# Mutating a nanobody against a Streptomyces HEAT repeat protein

The target is a HEAT repeat-containing protein from Streptomyces.

Target sequence: MRRAVLDPDARIRYHARATLYARGHTDLAPRVYRDALAPASVPDATAIGALGGLADPGGACDVPRILDFTAHPKARVRAEAWRALSILDPRELGRRADRLAADPSDKVRRHLPGPRAD

Starting nanobody, numbered sequentially rather than by an antibody scheme: QVQLQESGGGSVQAGGSLRLSCVASGSIDYLIVGDWYRQAPGKQRELVAGIASSGSANYGDFVKGRFTISRDNAKNTVYLQMDSLKPEDTAVYYCAADAYRGGRVTDYYWGHGTQVTVSS

Predicted complex (target, then binder):
Amino acid sequence: MRRAVLDPDARIRYHARATLYARGHTDLAPRVYRDALAPASVPDATAIGALGGLADPGGACDVPRILDFTAHPKARVRAEAWRALSILDPRELGRRADRLAADPSDKVRRHLPGPRAD
Amino acid sequence: QVQLQESGGGSVQAGGSLRLSCVASGSIDYLIVGDWYRQAPGKQRELVAGIASSGSANYGDFVKGRFTISRDNAKNTVYLQMDSLKPEDTAVYYCAADAYRGGRVTDYYWGHGTQVTVSS
């Protein structure tokens, strides 16, 4: 159950969270995600699952940690961080649109918001 | 307000090394992500490297192991060690950073830039 909430596959995470919520564990998933992201070194698959999963139950308090992962060496991790930011705090993503556009990876740049105001 | 000041630029022969520093000052508790960018005349600005508060880092593809980003959190400072420099690395290098201040994430700030010139 807890391992499934961290799965890199969003459909598996969603099902696992729904099962926890049906059993009355409505706050367990955000704590699992925050705990998984807390160490200085987080395995890539764990970071992907936790960032992806945190986007649903997370909030503004998670933004500083999510921003940390936008500098991660793995493009997939950076992409999940930007996606989570786009959901949890779109204004903070918008303030950093130029940084996102400069990312070397196409996977990351796909999270650039709509038409630029140029 | 936060100010970022780059230093360590200058002229060097190809194959040489430079170490850039970016010091953040002003009303901040700590830097979240620190970045180095560069821009050559007539070219678009490009990411050189970024570093998280944990020390985890990413690099532009052109770096190919020649540059190392690092940070000293106690000094609110981000560094770029540039080795095996090539004439193609000639550019203005800019520091940029996110900061945390008073319970919130600040704007994304930019330094004024420092010139790096690499001679053949």

All structures and binding effects here are model predictions, so experiments might show something different.

## 1. D98V

Binder D98, in CDR3, lies against target R96 and forms a salt bridge with it. With D98V, the binder's predicted hold on the target loosens greatly. The variant cannot be placed on the target with confidence. Valine has no charge to offer an arginine, so losing the salt bridge is the likely cause. The starting design is kept.

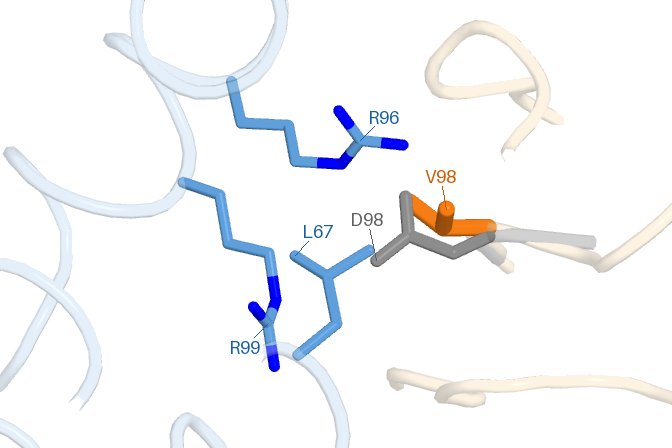
D98V laid onto the earlier pose, with the old side chain in gray, the new one in orange and target L67, R96 and R99 in blue. Only one of the repeated predictions is pictured each time, with dashes for its possible hydrogen bonds; some don't hold up in repeat predictions, and the text doesn't count them.

## 2. S53R

Binder S53, in CDR2, hydrogen-bonds to target D68 through both its backbone and its side chain. Swapping in S53R is expected to make the nanobody a stronger binder, and the mutation is carried forward. R53 keeps only the backbone bond, and a salt bridge between binder R45 and the target's own D98 disappears. These contacts do not explain the gain, although a positive charge near acidic D68 may help at a distance.

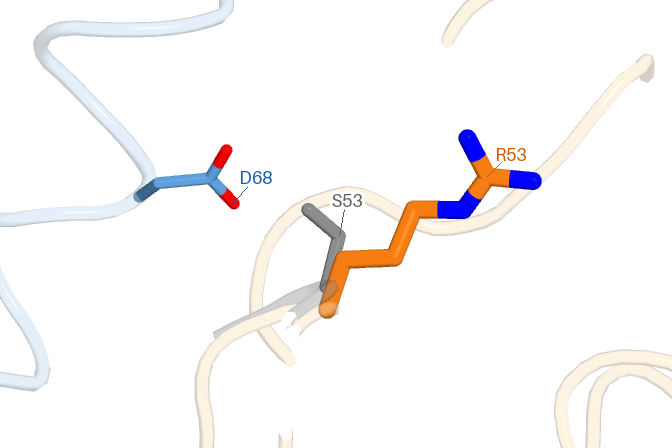
S53R beside target D68.

## 3. D98E

Binder D98 now forms salt bridges with target R96 and R99, and glutamate carries the same charge one methylene farther out. When D98E is introduced into the best design so far, modelled binding declines sharply. No reliable binding geometry emerges. Charge alone is apparently not enough here, and the carboxylate probably has to sit at the shorter reach of aspartate. D98 stays.

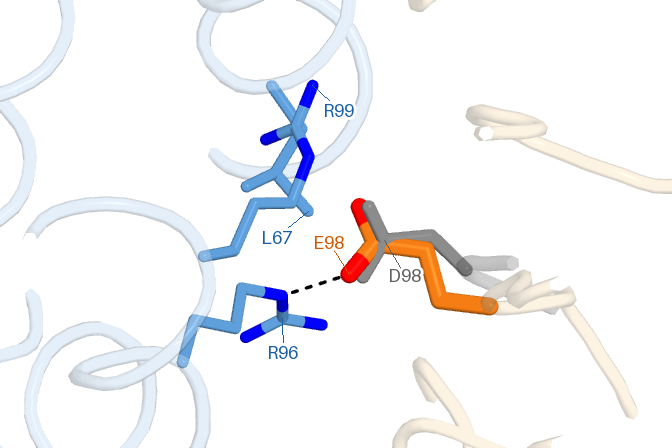
D98E with target L67, R96 and R99.

## 4. V33I

Binder V33, in CDR1, nestles against target D68, A71 and R99. Compared with the best design so far, V33I has a negative computed effect on binding and is dropped. Isoleucine still meets D68 and R99 but trades A71 for target L67. The space seems to fit valine closely enough that even one extra carbon shifts the packing.

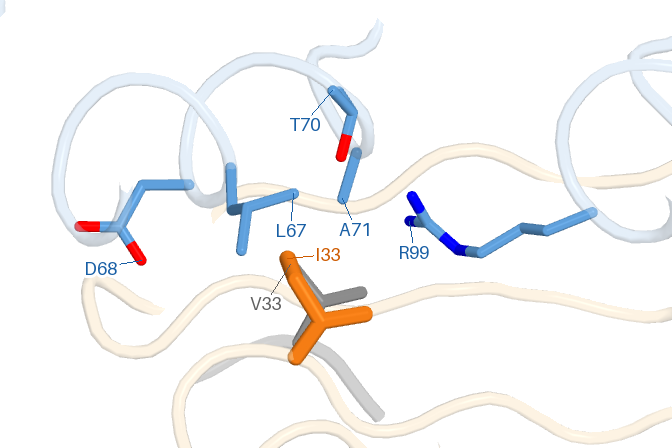
V33I among target L67, D68, T70, A71 and R99.

## 5. S56G

Binder S56, in CDR2, only grazes target A71, H72 and P73. The sequence containing S56G is predicted to bind about as tightly as before. Glycine still brushes A71 and P73, while binder N58 loses its backbone hydrogen bond to A71 at no evident cost. The serine side chain probably contributes little, and with nothing gained the mutation is not adopted.

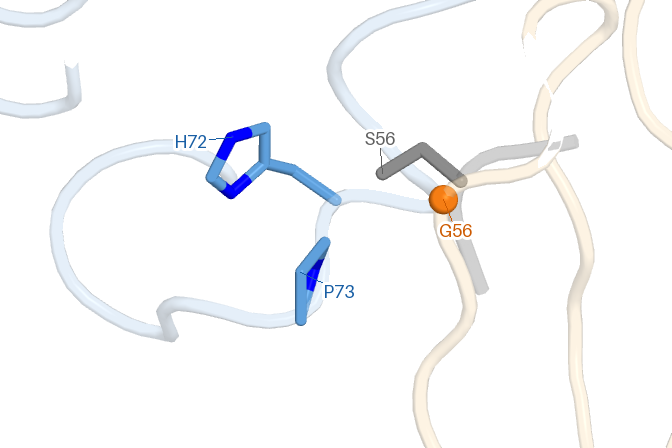
S56G near target H72 and P73.

## 6. Y108K

Binder Y108, in CDR3, rests against target R96 and R99. The Y108K variant's predicted affinity decreases steeply, so tyrosine is retained. The modelled complex is too uncertain to read contacts from. An aromatic ring is a good partner for arginine, and lysine probably hurts both by removing that surface and by bringing a positive charge to a positive patch.

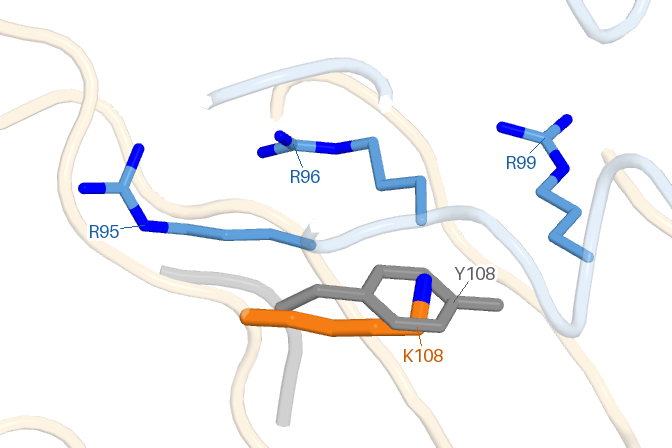
Y108K with target R95, R96 and R99.

## 7. S54R

Binder S54, in CDR2, makes only glancing contact with target A40. With S54R, the binder's modelled hold on the target tightens, and S53R/S54R becomes the best design so far. R54 hydrogen-bonds to the backbone of target L37 and P39, forms a salt bridge with D68 and lies against F69. The gain plausibly comes from arginine's length and its charged, hydrogen-donating tip, which reach partners that serine cannot.

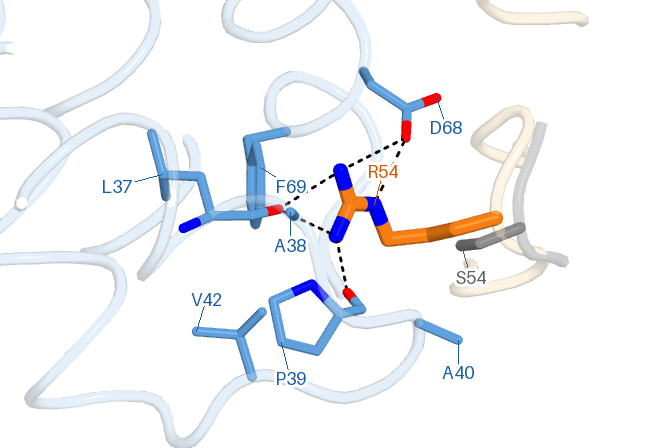
S54R with target L37, P39, A40, D68 and F69.

## 8. V105I

Binder V105, in CDR3, sits on a hydrophobic patch formed by target V63, P64 and L67. Swapping in V105I is expected to leave the nanobody about as good a binder as it was. Isoleucine touches the same residues, which suggests that its extra carbon finds room but nothing useful to cover. Valine remains.

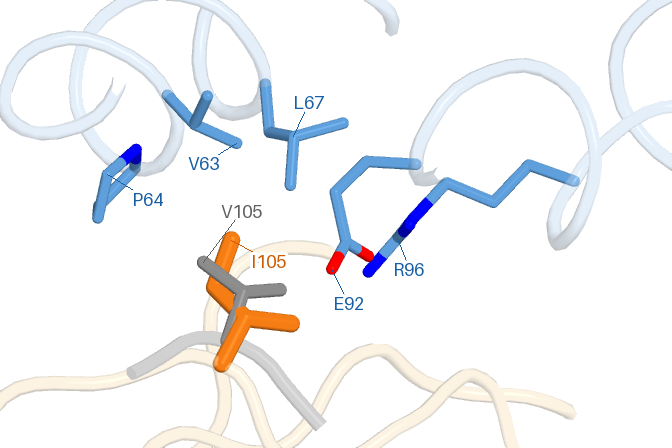
V105I with target V63, P64, L67, E92 and R96.

## 9. V33E

Binder V33 still contacts target D68, A71 and R99, so a glutamate here would have both an acidic and a basic neighbor. When V33E is introduced into the best design so far, predicted binding declines severely, and the variant is set aside. It has no dependable placement on the target. Greater length, the cost of burying a charge and repulsion from D68 may together outweigh any attraction to R99.

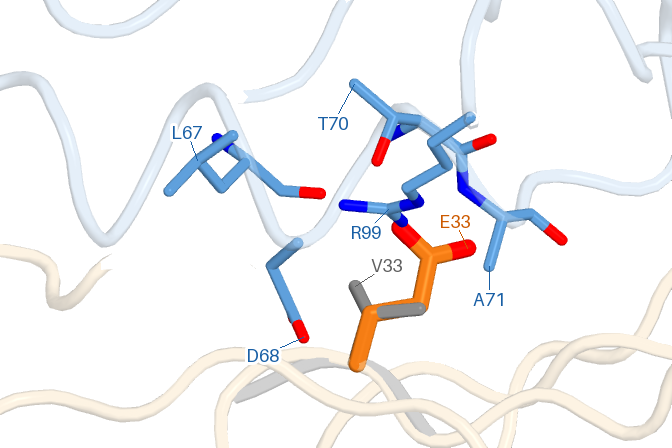
V33E laid onto the earlier pose, with target L67, D68, T70, A71 and R99.

## 10. I51V

Binder I51, in CDR2, is only just in contact with target A71. Against the best design so far, the computed effect of I51V on binding is essentially flat. Valine makes the same marginal contact, so the missing carbon seems to matter little to the interface. The design keeps isoleucine.

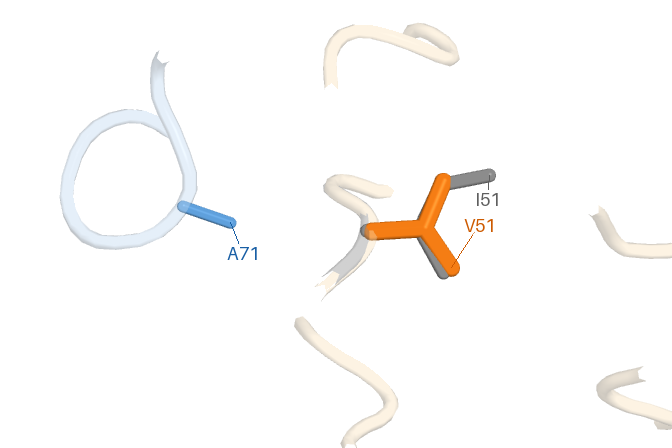
I51V near target A71.

## 11. A52D

Binder A52, in CDR2, sits directly against target D68. The sequence containing A52D is predicted to bind far more loosely and is discarded. The new aspartate presses a negative charge against D68. Binder R54 loses its salt bridge to D68 and its hydrogen bond to target L37, and binder I32 also parts from D68. Repulsion between the carboxylates probably unsettles this whole network.

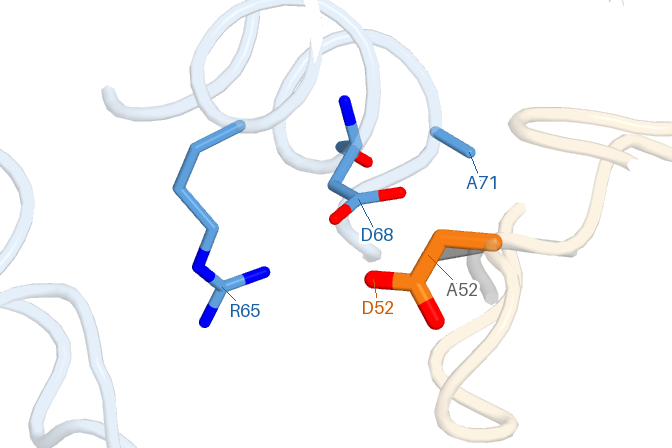
A52D with target R65, D68 and A71.

## 12. I51F

This mutation puts an aromatic ring in place of binder I51, which skims target A71. The I51F variant's computed affinity decreases greatly, and I51 stays. Phenylalanine itself hardly meets A71, but binder I32 loses contact with target D68, and binder V33 with A71. Since the smaller valine is tolerated, the likely problem is bulk within the nanobody that displaces CDR1.

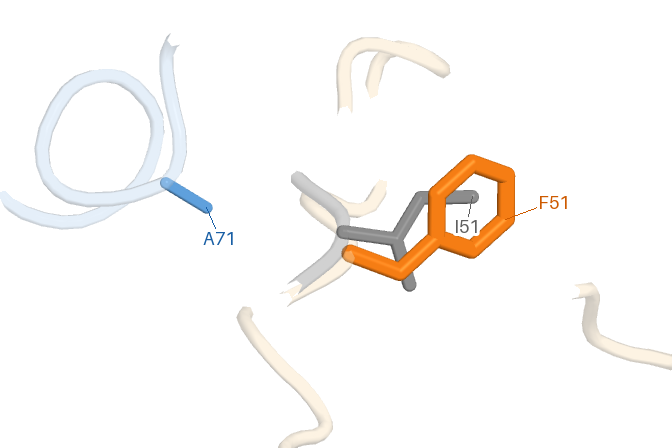
I51F near target A71.

## 13. D107G

Binder D107, in CDR3, forms a salt bridge with target R95 in the starting design, but by now it only brushes R95 and R96. With D107G, the binder's predicted hold on the target tightens, making S53R/S54R/D107G the best design so far. Glycine has just a faint contact with R96, and binder V105 moves off target P64, so the contacts do not account for the improvement. Glycine's backbone freedom may let the loop settle more comfortably.

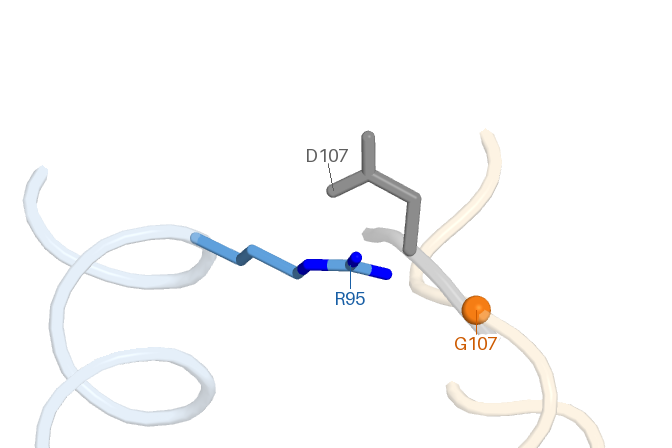
D107G beside target R95.

## 14. V33W

Binder V33 now lies against target D68 and A71, and tryptophan would offer them a much broader surface. Swapping in V33W is expected to leave the nanobody a far weaker binder, so valine is kept. No trustworthy bound arrangement is found. Together with the isoleucine and glutamate results, this suggests that the site has little room for anything larger than valine.

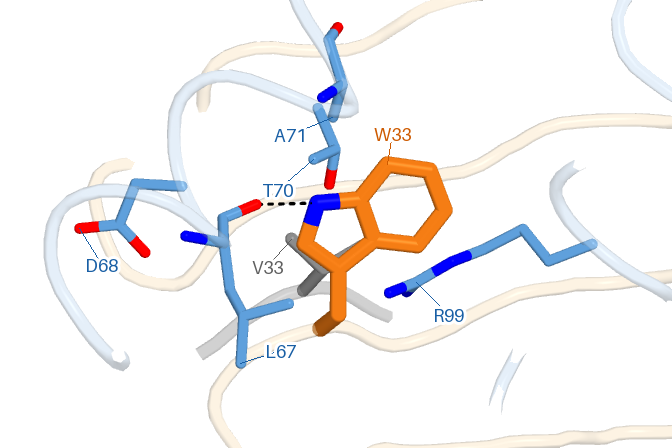
V33W among target L67, D68, T70, A71 and R99.

## 15. Y108N

Binder Y108 at this stage leans on target R96, and asparagine is a smaller, neutral replacement. When Y108N is introduced into the best design so far, modelled binding declines, and the mutation is not kept. N108 still contacts R96 and binder V105 regains target P64, but binder R54 loses its backbone hydrogen bond to target D68. As with lysine, losing the broad ring is a plausible cost, though here there is no added positive charge.

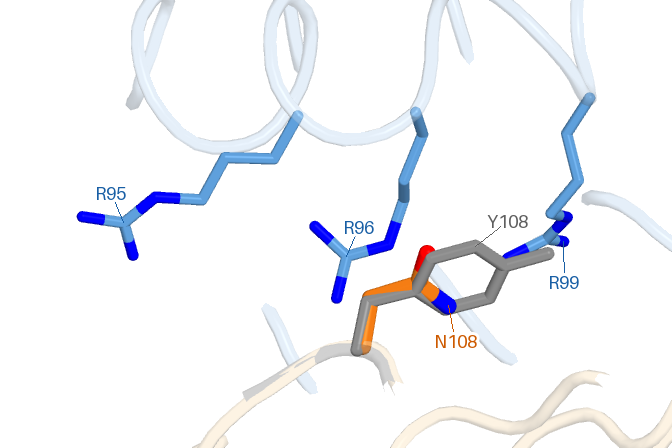
Y108N with target R95, R96 and R99.

## 16. D98N

Binder D98 holds a salt bridge to target R96, and asparagine has nearly the same shape without the charge. Compared with the best design so far, D98N is computed to be strongly negative for binding. N98 hydrogen-bonds to target E92 and R96 and lies against the latter, but the salt bridge is gone. Binder I32 and V33 both lose target D68, and V33 also loses target A71. Read with the valine and glutamate variants, this implies that the position needs both the charge and the length of aspartate.

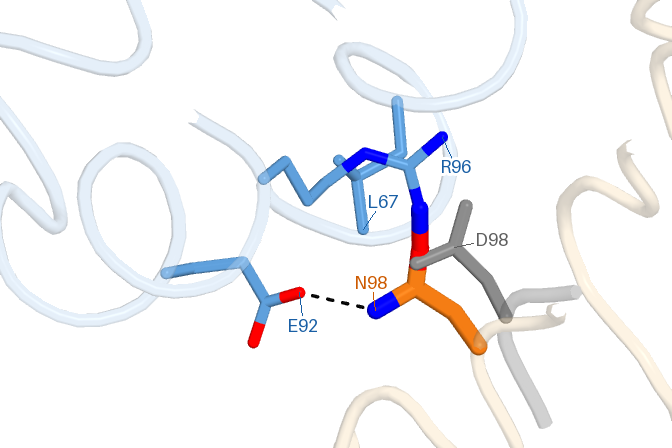
D98N with target L67, E92 and R96.

## The final design and what the target wants

The best design overall is S53R/S54R/D107G. It is predicted to bind far better than the starting nanobody, and its interface is modelled with confidence.

Final sequence: QVQLQESGGGSVQAGGSLRLSCVASGSIDYLIVGDWYRQAPGKQRELVAGIARRGSANYGDFVKGRFTISRDNAKNTVYLQMDSLKPEDTAVYYCAADAYRGGRVTGYYWGHGTQVTVSS

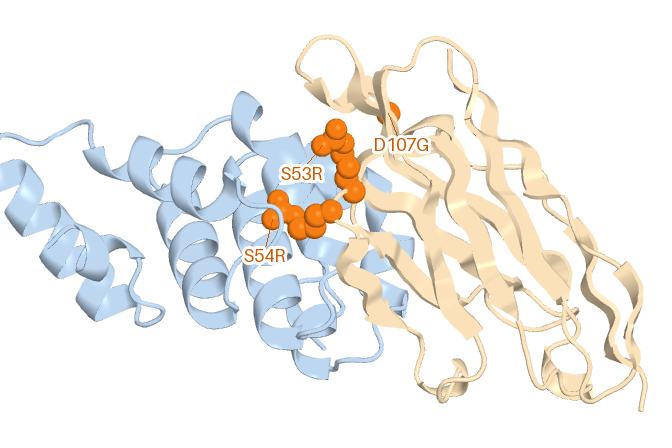
The whole final complex, with the target in pale blue, the binder in pale orange and the S53R/S54R/D107G positions as orange spheres.

The predictions favor a binder that surrounds target D68 with compact nonpolar side chains and nearby positive charge. Binder I32, V33 and A52 supply the packing, R53 a backbone hydrogen bond, and R54 a salt bridge along with hydrogen bonds to the backbone of target L37 and P39. Nearby, binder N58 pairs with the backbone of target A71.

At the basic patch formed by target R96 and R99, the predictions favor short acids and aromatic rings: binder D98 and Y108 against R96 and, though untested by mutation, binder D35 and Y37 against R99. Not every acid near this patch is useful, since glycine is preferred to aspartate at binder position 107.

The binder changes to avoid, by these predictions, are anything larger than valine at 33, an acid beside target D68 at 33 or 52, an aromatic ring at 51, loss of the ring at 108, and even conservative replacements of D98. Small changes at 51, 56 and 105 appear to be tolerated but bring no predicted gain.